# A nanobody against a bacterial DUF2889 domain-containing protein

The starting design was a 124-residue nanobody that lay across the strands of its target, a bacterial DUF2889 domain-containing protein, with CDR3 reaching over to a helix. All structures and binding effects here were computed rather than measured, so treat them as informed guesses.

Target sequence: MQPDNVFENFQRDISYRILRCEDGIALTATLKDVFHDIFIEVRVEPVSMRISSAMVNFLKHPAEHCPEIERAMAALVGTVIGKGMTRRLFELFGGSEGCGNIRTMLMGLLPLALNAKAAAGIQDRDEMLEKIRRELTGSCIGYPQAGRP

Starting nanobody: QVQLVESGGGLVQAGDSLRVSCAGSGFTFSTYALGWFRQAPGKEREFVASIFFSGRASYADSVRGRFTISRDNAESMMYLQMNSLKPEDTAVYYCAATRGVLVGVGRPEQYQYWGQGTQVTVSS

Numbering runs sequentially along each chain, without an antibody scheme. In CDR2, Phe52 covered target Phe39, Glu41, Met55 and Asn57, while its neighbors hydrogen-bonded to target Glu41. CDR3 paired its backbone with the target strand at Ala54 and Val56, and set two valines and an arginine against the helix.

## CDR2 on the sheet and CDR3 along its edge

The first trial changed binder Ser54 to Asn, Gly100 to Asp and Gly104 to Ile. The serine had hydrogen-bonded to target Glu41, and the glycines to the backbone of target Ala54 and Val56, respectively. Honestly, in the prediction this mutant looked like a big step backward. It had no reliable pose, so crowding of the paired backbones was only a possible cause.

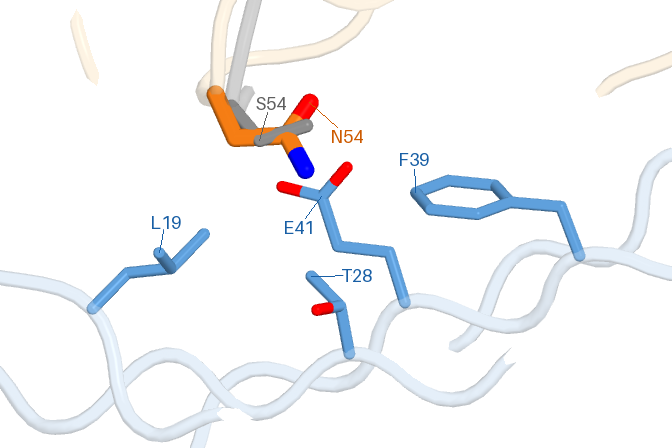
Binder Ser54 to Asn, overlaid on the earlier pose near target Phe39 and Glu41, with the old side chain gray, the new one orange and target residues blue. Only one of the repeated predictions is pictured each time, with dashes for its possible hydrogen bonds; a bond that most other predictions lack is treated as absent in the text.

Next came binder Arg56 to Trp, Leu102 to Met and Val103 to Asn. The arginine had rested on target Phe39, the leucine on Met55, and the valine on Ile69, Glu70 and Met73. Modelling placed the variant below the current lead, still the starting design. Its position was uncertain, though a polar amide would plausibly suit that largely greasy helix patch less well than valine.

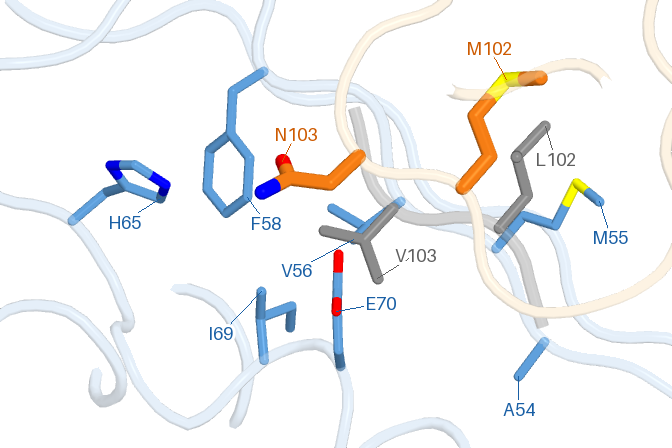
Binder Val103 to Asn and Leu102 to Met, with target Met55, Val56, Ile69 and Glu70.

The third trial changed binder Val101 to Arg, Leu102 to Tyr, Val103 to Tyr and Arg107 to Ser. The valines had touched the helix, the leucine target Met55, and the arginine had formed a salt bridge with target Glu70. With these mutations, the complex was predicted to weaken sharply. No dependable pose emerged. Three larger side chains and a lost charge pair offered several possible causes.

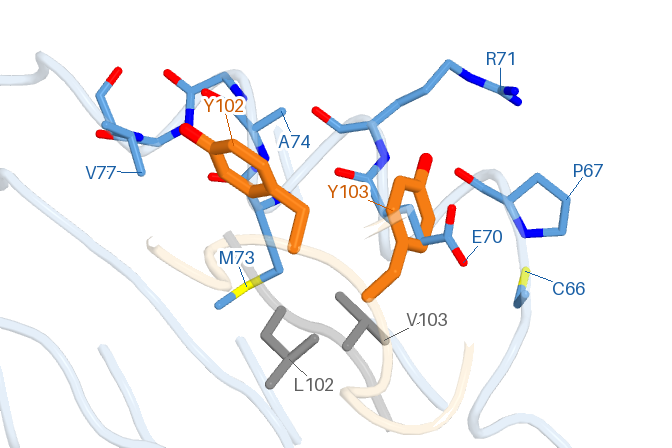
Binder Val103 to Tyr and Leu102 to Tyr, overlaid on the earlier pose near target Glu70, Met73 and Ala74.

## Around target Phe39 and Asn57

The fourth trial combined binder Arg56 to Tyr, Ser58 to Asn, Leu102 to Ile and Arg107 to Leu. The old side chains had met target Phe39, Asn57, Met55 and Glu70, respectively. Set against the current lead, the variant's predicted binding was about the same, and it was not kept. Binder Tyr56 stayed on target Phe39 and joined Asn58 in bonding to target Asn57. Binder Ile102 kept its backbone bond but left target Met55, and the salt bridge disappeared. Gains may have offset losses.

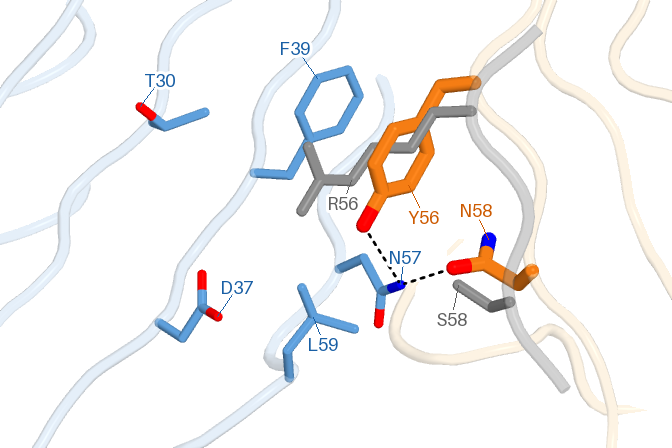
Binder Arg56 to Tyr and Ser58 to Asn, with target Phe39, Asn57 and Leu59.

Binder Ser58 to Asn was then tried alone, replacing a hydrogen-bond partner of target Asn57. Computed against the current lead, the outcome was flat for binding. Asparagine bonded to the same partner, suggesting that either small polar side chain could do the job. The starting design stayed in place.

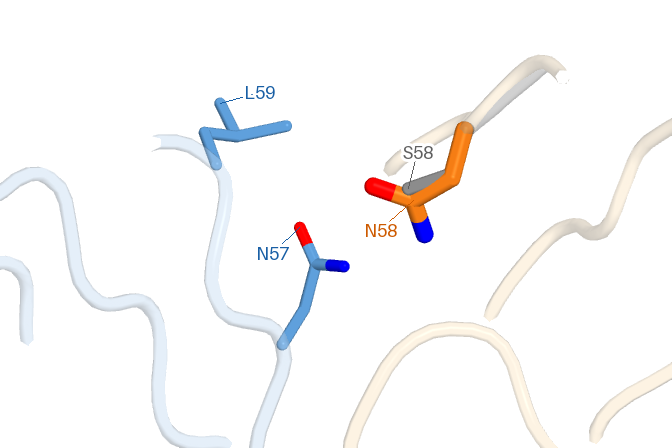
Binder Ser58 to Asn beside target Asn57 and Leu59.

## The CDR2 turn at target Glu41

The sixth trial changed binder Phe52 to Ser, Ser54 to Gly and Gly104 to Asp. The ring had spanned the sheet, the serine had bonded to target Glu41, and the glycine had paired with target Val56. Frankly, the modelled mutant looked like a major setback. It could not be placed with confidence. Removing the broad aromatic surface was a reasonable suspect, but the other mutations could also have mattered.

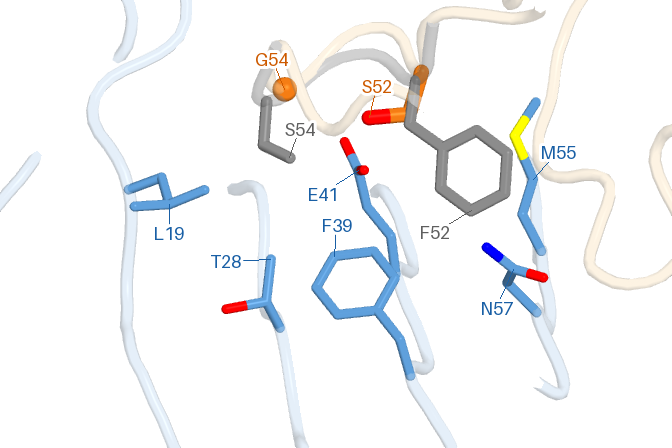
Binder Phe52 to Ser and Ser54 to Gly, overlaid on the earlier pose near target Phe39, Glu41 and Met55.

The seventh trial changed binder Thr28 to Asn, Ser54 to His and Arg56 to His. The threonine had lacked a steady partner, while the serine had engaged target Glu41 and the arginine target Phe39. The prediction put this variant above the current lead, and all three mutations were carried forward. Binder Asn28 now hydrogen-bonded to Asp23 in a target loop, perhaps thanks to its longer reach. Binder His54 traded the Glu41 bonds for contact with target Leu19, Cys21 and Ala26, and binder His56 lay against target Phe39 and Leu59. This trial alone could not apportion the credit.

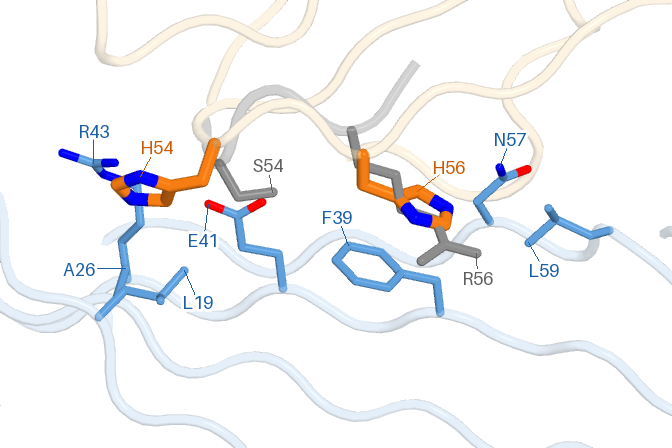
Binder Ser54 to His and Arg56 to His, with target Leu19, Ala26, Phe39, Glu41 and Leu59.

Binder His54 to Ser followed, removing the ring from target Leu19, Cys21 and Ala26. Owing to this reversion, the complex was predicted to strengthen, and it became the current lead. Serine again bonded to target Glu41 through both backbone and side chain, and binder Ser30 regained a backbone bond to target Arg43. A small hydroxyl beside the carboxylate was apparently worth more than histidine's packing. The previous gain therefore probably came from binder Asn28, His56 or both.

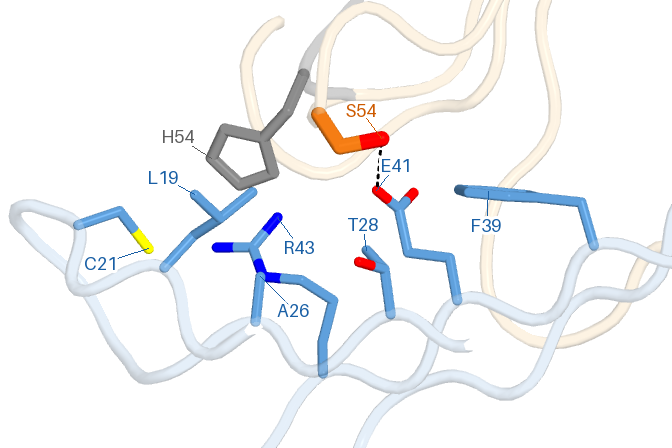
Binder His54 to Ser, with target Leu19, Cys21, Ala26 and Glu41.

The ninth trial changed binder Thr31 to Ser, Phe52 to Leu, Thr98 to Leu and Gly100 to Phe. The first threonine had grazed target Asp23 and Arg43, and the second target Met55. The ring had covered the sheet, and the glycine had paired with target Ala54. Compared with the current lead, predicted binding was far inferior. Binder Leu52 reached target Phe39 and Glu41 but no longer Met55 or Asn57, and binder Phe100 lost the backbone bond. Reduced coverage and disturbed pairing may both have contributed.

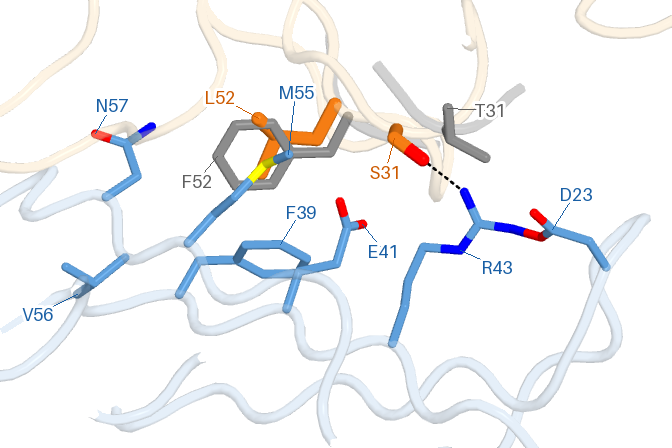
Binder Phe52 to Leu and Thr31 to Ser, with target Asp23, Phe39, Glu41, Arg43 and Met55.

The tenth trial made one mutation, binder Ser54 to Lys, at the hydroxyl that had bonded to target Glu41. The computed outcome was strongly negative for binding, with no trustworthy pose. Lysine beside glutamate sounds attractive, but this turn seemed to depend on short-range hydrogen-bond geometry that a long, flexible side chain could not supply.

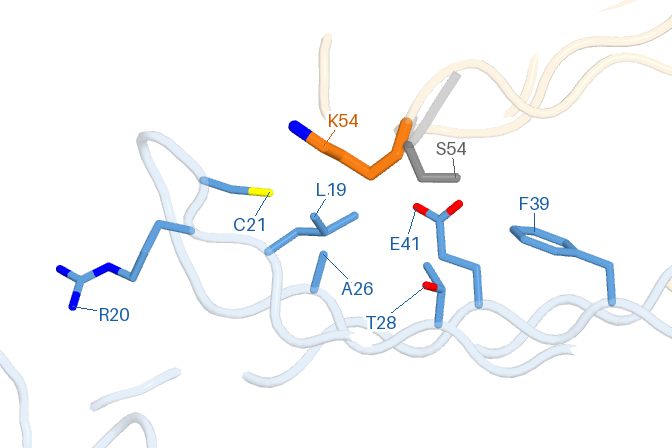
Binder Ser54 to Lys, with target Leu19, Thr28, Phe39 and Glu41.

## The target strand from Ala54 to Leu59

The next trial changed binder His56 to Trp, Gly100 to Thr and Val105 to Ser. The histidine had touched target Phe39 and Leu59 and bonded to Asn57, the glycine had paired with target Ala54, and the valine had leaned on target Asn57. Honestly, this one looked like a step backward in the prediction. Tryptophan kept the packing but lost the hydrogen bond, threonine preserved the pairing, and serine made a backbone bond to target Asn57. Binder Ser30 also let go of target Arg43. With so much retained, the contacts did not clearly explain the decline.

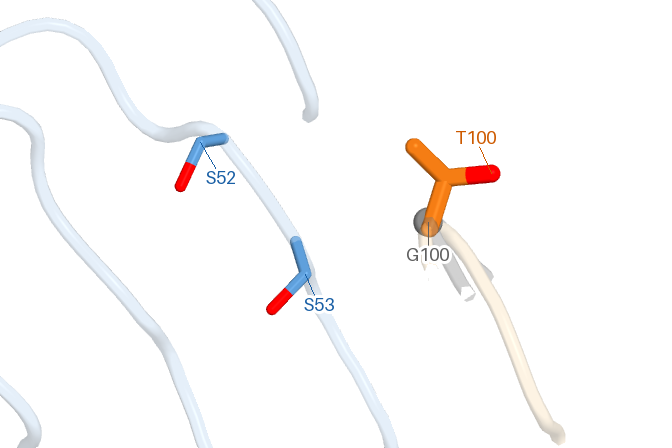
Binder Gly100 to Thr near target Ser52 and Ser53.

The twelfth trial changed binder Ala33 to Glu, Ser54 to Ala, Leu102 to Trp and Val105 to Ala. The alanine and leucine had both touched target Met55, the serine Glu41, and the valine Asn57. Modelling ranked the variant far below the current lead. Binder Glu33 sat close to target Glu41, which also lost its serine hydroxyl partner. Tryptophan spread along the strand, but binder Phe52 lost contact with target Glu41 and Met55. Charge repulsion and disrupted CDR2 contacts probably outweighed any added packing.

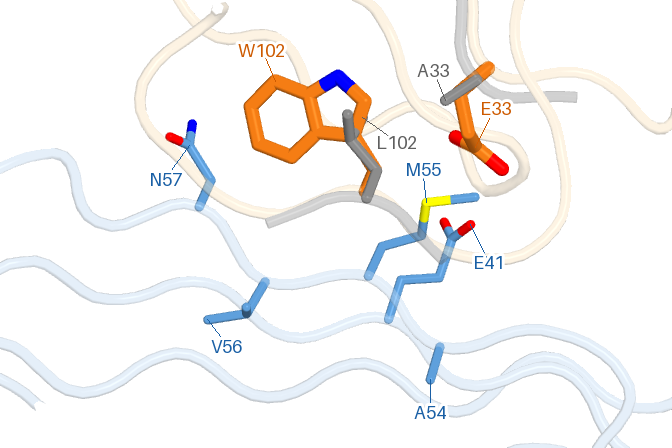
Binder Leu102 to Trp and Ala33 to Glu, with target Glu41, Met55, Val56 and Asn57.

Then came binder His56 to Tyr, Leu102 to Ile and Gly104 to Leu. The histidine had met target Phe39, Asn57 and Leu59, the leucine Met55 and Val56, and the glycine the Val56 backbone. With this set, the complex was expected to weaken greatly. Tyrosine missed target Leu59, isoleucine missed target Met55, and binder Leu104 only brushed the target, without the backbone bond. Tyr56 and Ile102 had appeared in the neutral fourth trial, so suspicion fell on Leu104, although the backgrounds differed.

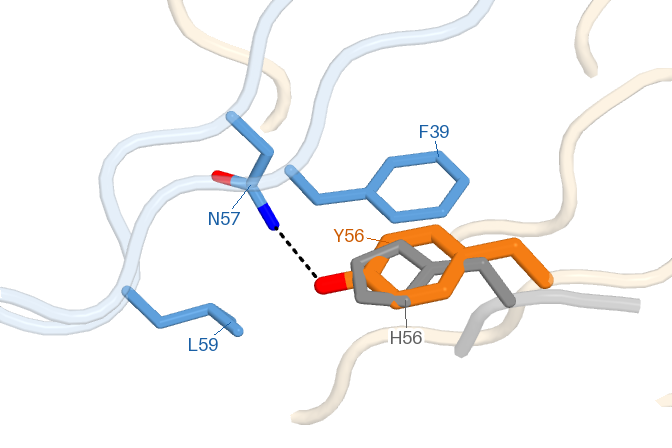
Binder His56 to Tyr, with target Phe39, Asn57 and Leu59.

## The charged patch of target Asp23, Glu41 and Arg43

The fourteenth trial changed binder Thr31 to Leu, Phe53 to Ser, Ser58 to Asn and Gly104 to Asn. The threonine had skimmed target Asp23 and Arg43, and the phenylalanine had rested on target Cys21 and Ala26. The serine had bonded to target Asn57, and the glycine to target Val56. Set against the current lead, the variant showed superior predicted binding, and all four mutations were kept.

Binder Leu31 settled against target Asp23 and Arg43. Binder Ser53 kept its backbone bond to target Glu41 and added side-chain bonds to Glu41 and Arg43, plausibly because a hydroxyl can both donate and accept. Binder Asn58 added packing against target Asn57, and binder Ser30 switched from target Arg43 to Asp23. Binder Asn104 had no lasting contact, so it may simply have been tolerated. The individual contributions were not separated.

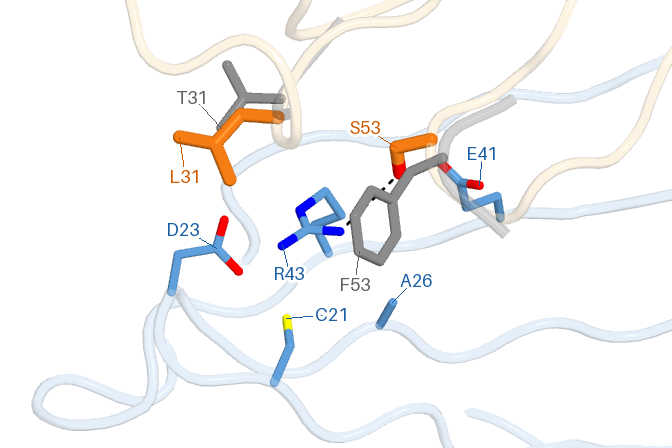
Binder Phe53 to Ser and Thr31 to Leu, with target Asp23, Glu41 and Arg43.

The fifteenth trial changed binder Ser30 to Glu, Phe52 to Val, Asn58 to Ser and Gln110 to Arg. In that order, the old residues had bonded to target Asp23, covered the sheet, bonded to target Asn57 and grazed target Glu70. Computed against the current lead, the outcome was negative for binding. Binder Glu30 landed near the like charges of target Glu22 and Asp23, and binder Val52 fell short of target Val56 and Asn57. A new salt bridge from binder Arg110 to target Glu70 apparently could not compensate.

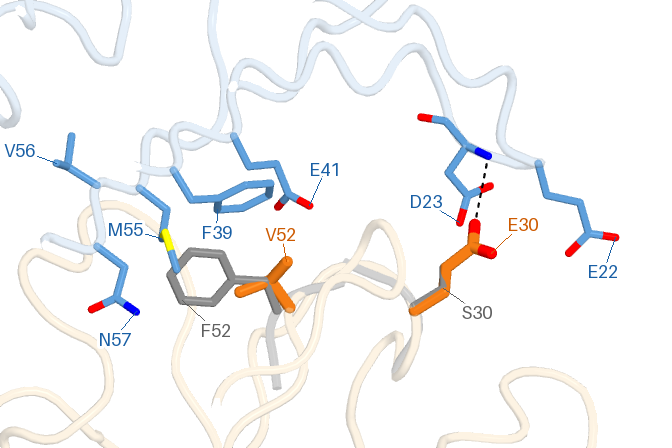
Binder Phe52 to Val and Ser30 to Glu, with target Glu22, Asp23, Phe39 and Met55.

The sixteenth trial changed binder Phe52 to Tyr, Ser53 to Leu and Val105 to Phe. The ring had lain across the sheet, the serine had bridged target Glu41 and Arg43, and the valine had hardly reached target Asn57. Frankly, the prediction looked like a long step backward. Tyrosine bonded to the backbone of target Val56 but left Glu41, leucine touched target Arg43 and Met55 without the hydroxyl's bonds, and the new phenylalanine met target Asn57. Poorer pairing of the charged patch was one likely cost.

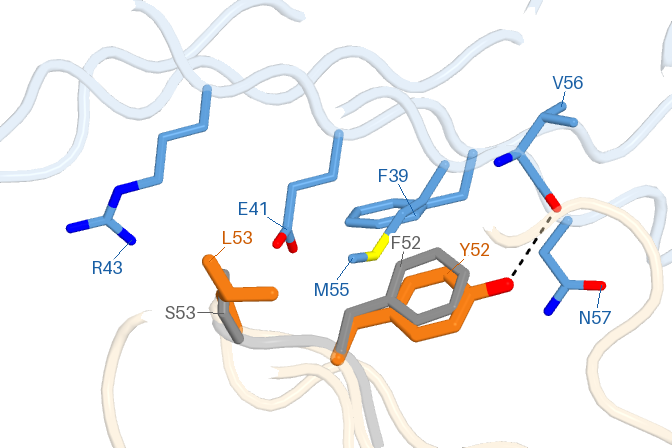
Binder Phe52 to Tyr and Ser53 to Leu, with target Glu41, Arg43, Met55 and Val56.

## The interface as a whole

The best design came from the fourteenth trial and carried Thr28 to Asn, Thr31 to Leu, Phe53 to Ser, Arg56 to His, Ser58 to Asn and Gly104 to Asn. Its interface was confidently modelled, and its predicted binding was far better than the start's.

Final nanobody: QVQLVESGGGLVQAGDSLRVSCAGSGFNFSLYALGWFRQAPGKEREFVASIFSSGHANYADSVRGRFTISRDNAESMMYLQMNSLKPEDTAVYYCAATRGVLVNVGRPEQYQYWGQGTQVTVSS

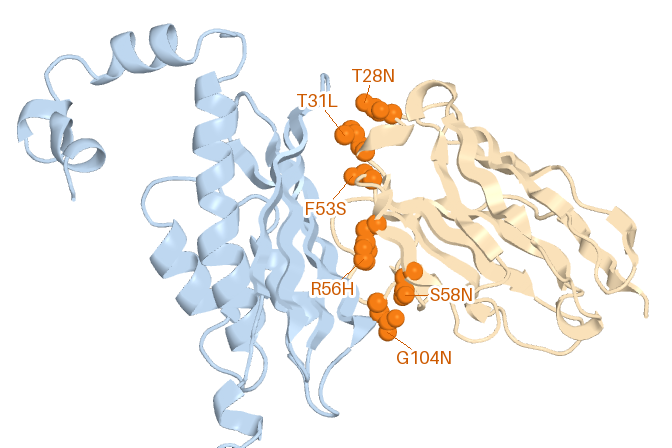
The final complex, with the target pale blue, the binder pale orange and side chains that differ from the start as orange spheres.

On the sheet, the predictions favored phenylalanine at binder position 52 and small hydroxyl side chains at 53 and 54 to engage target Glu41 and Arg43. Binder Ser54 had the firmest support, because single mutations tested it. The favored combinations also placed neutral polar residues at binder 28 and 30 beside target Asp23, leucine at 31, and histidine at 56 over target Phe39 and Leu59. Serine and asparagine both served at binder 58.

In CDR3, the predictions favored backbone pairing through Gly100 and Leu102, with compact hydrophobic Val101 and Val103 on the helix. The salt bridge from binder Arg107 seemed dispensable in one combination.

They disfavored acids at binder 30 or 33 near the target's carboxylates, lysine at 54, replacements for Phe52, and bulky hydrophobic residues at 100 or 104. Apart from the lysine, those warnings rested on mutations made in groups.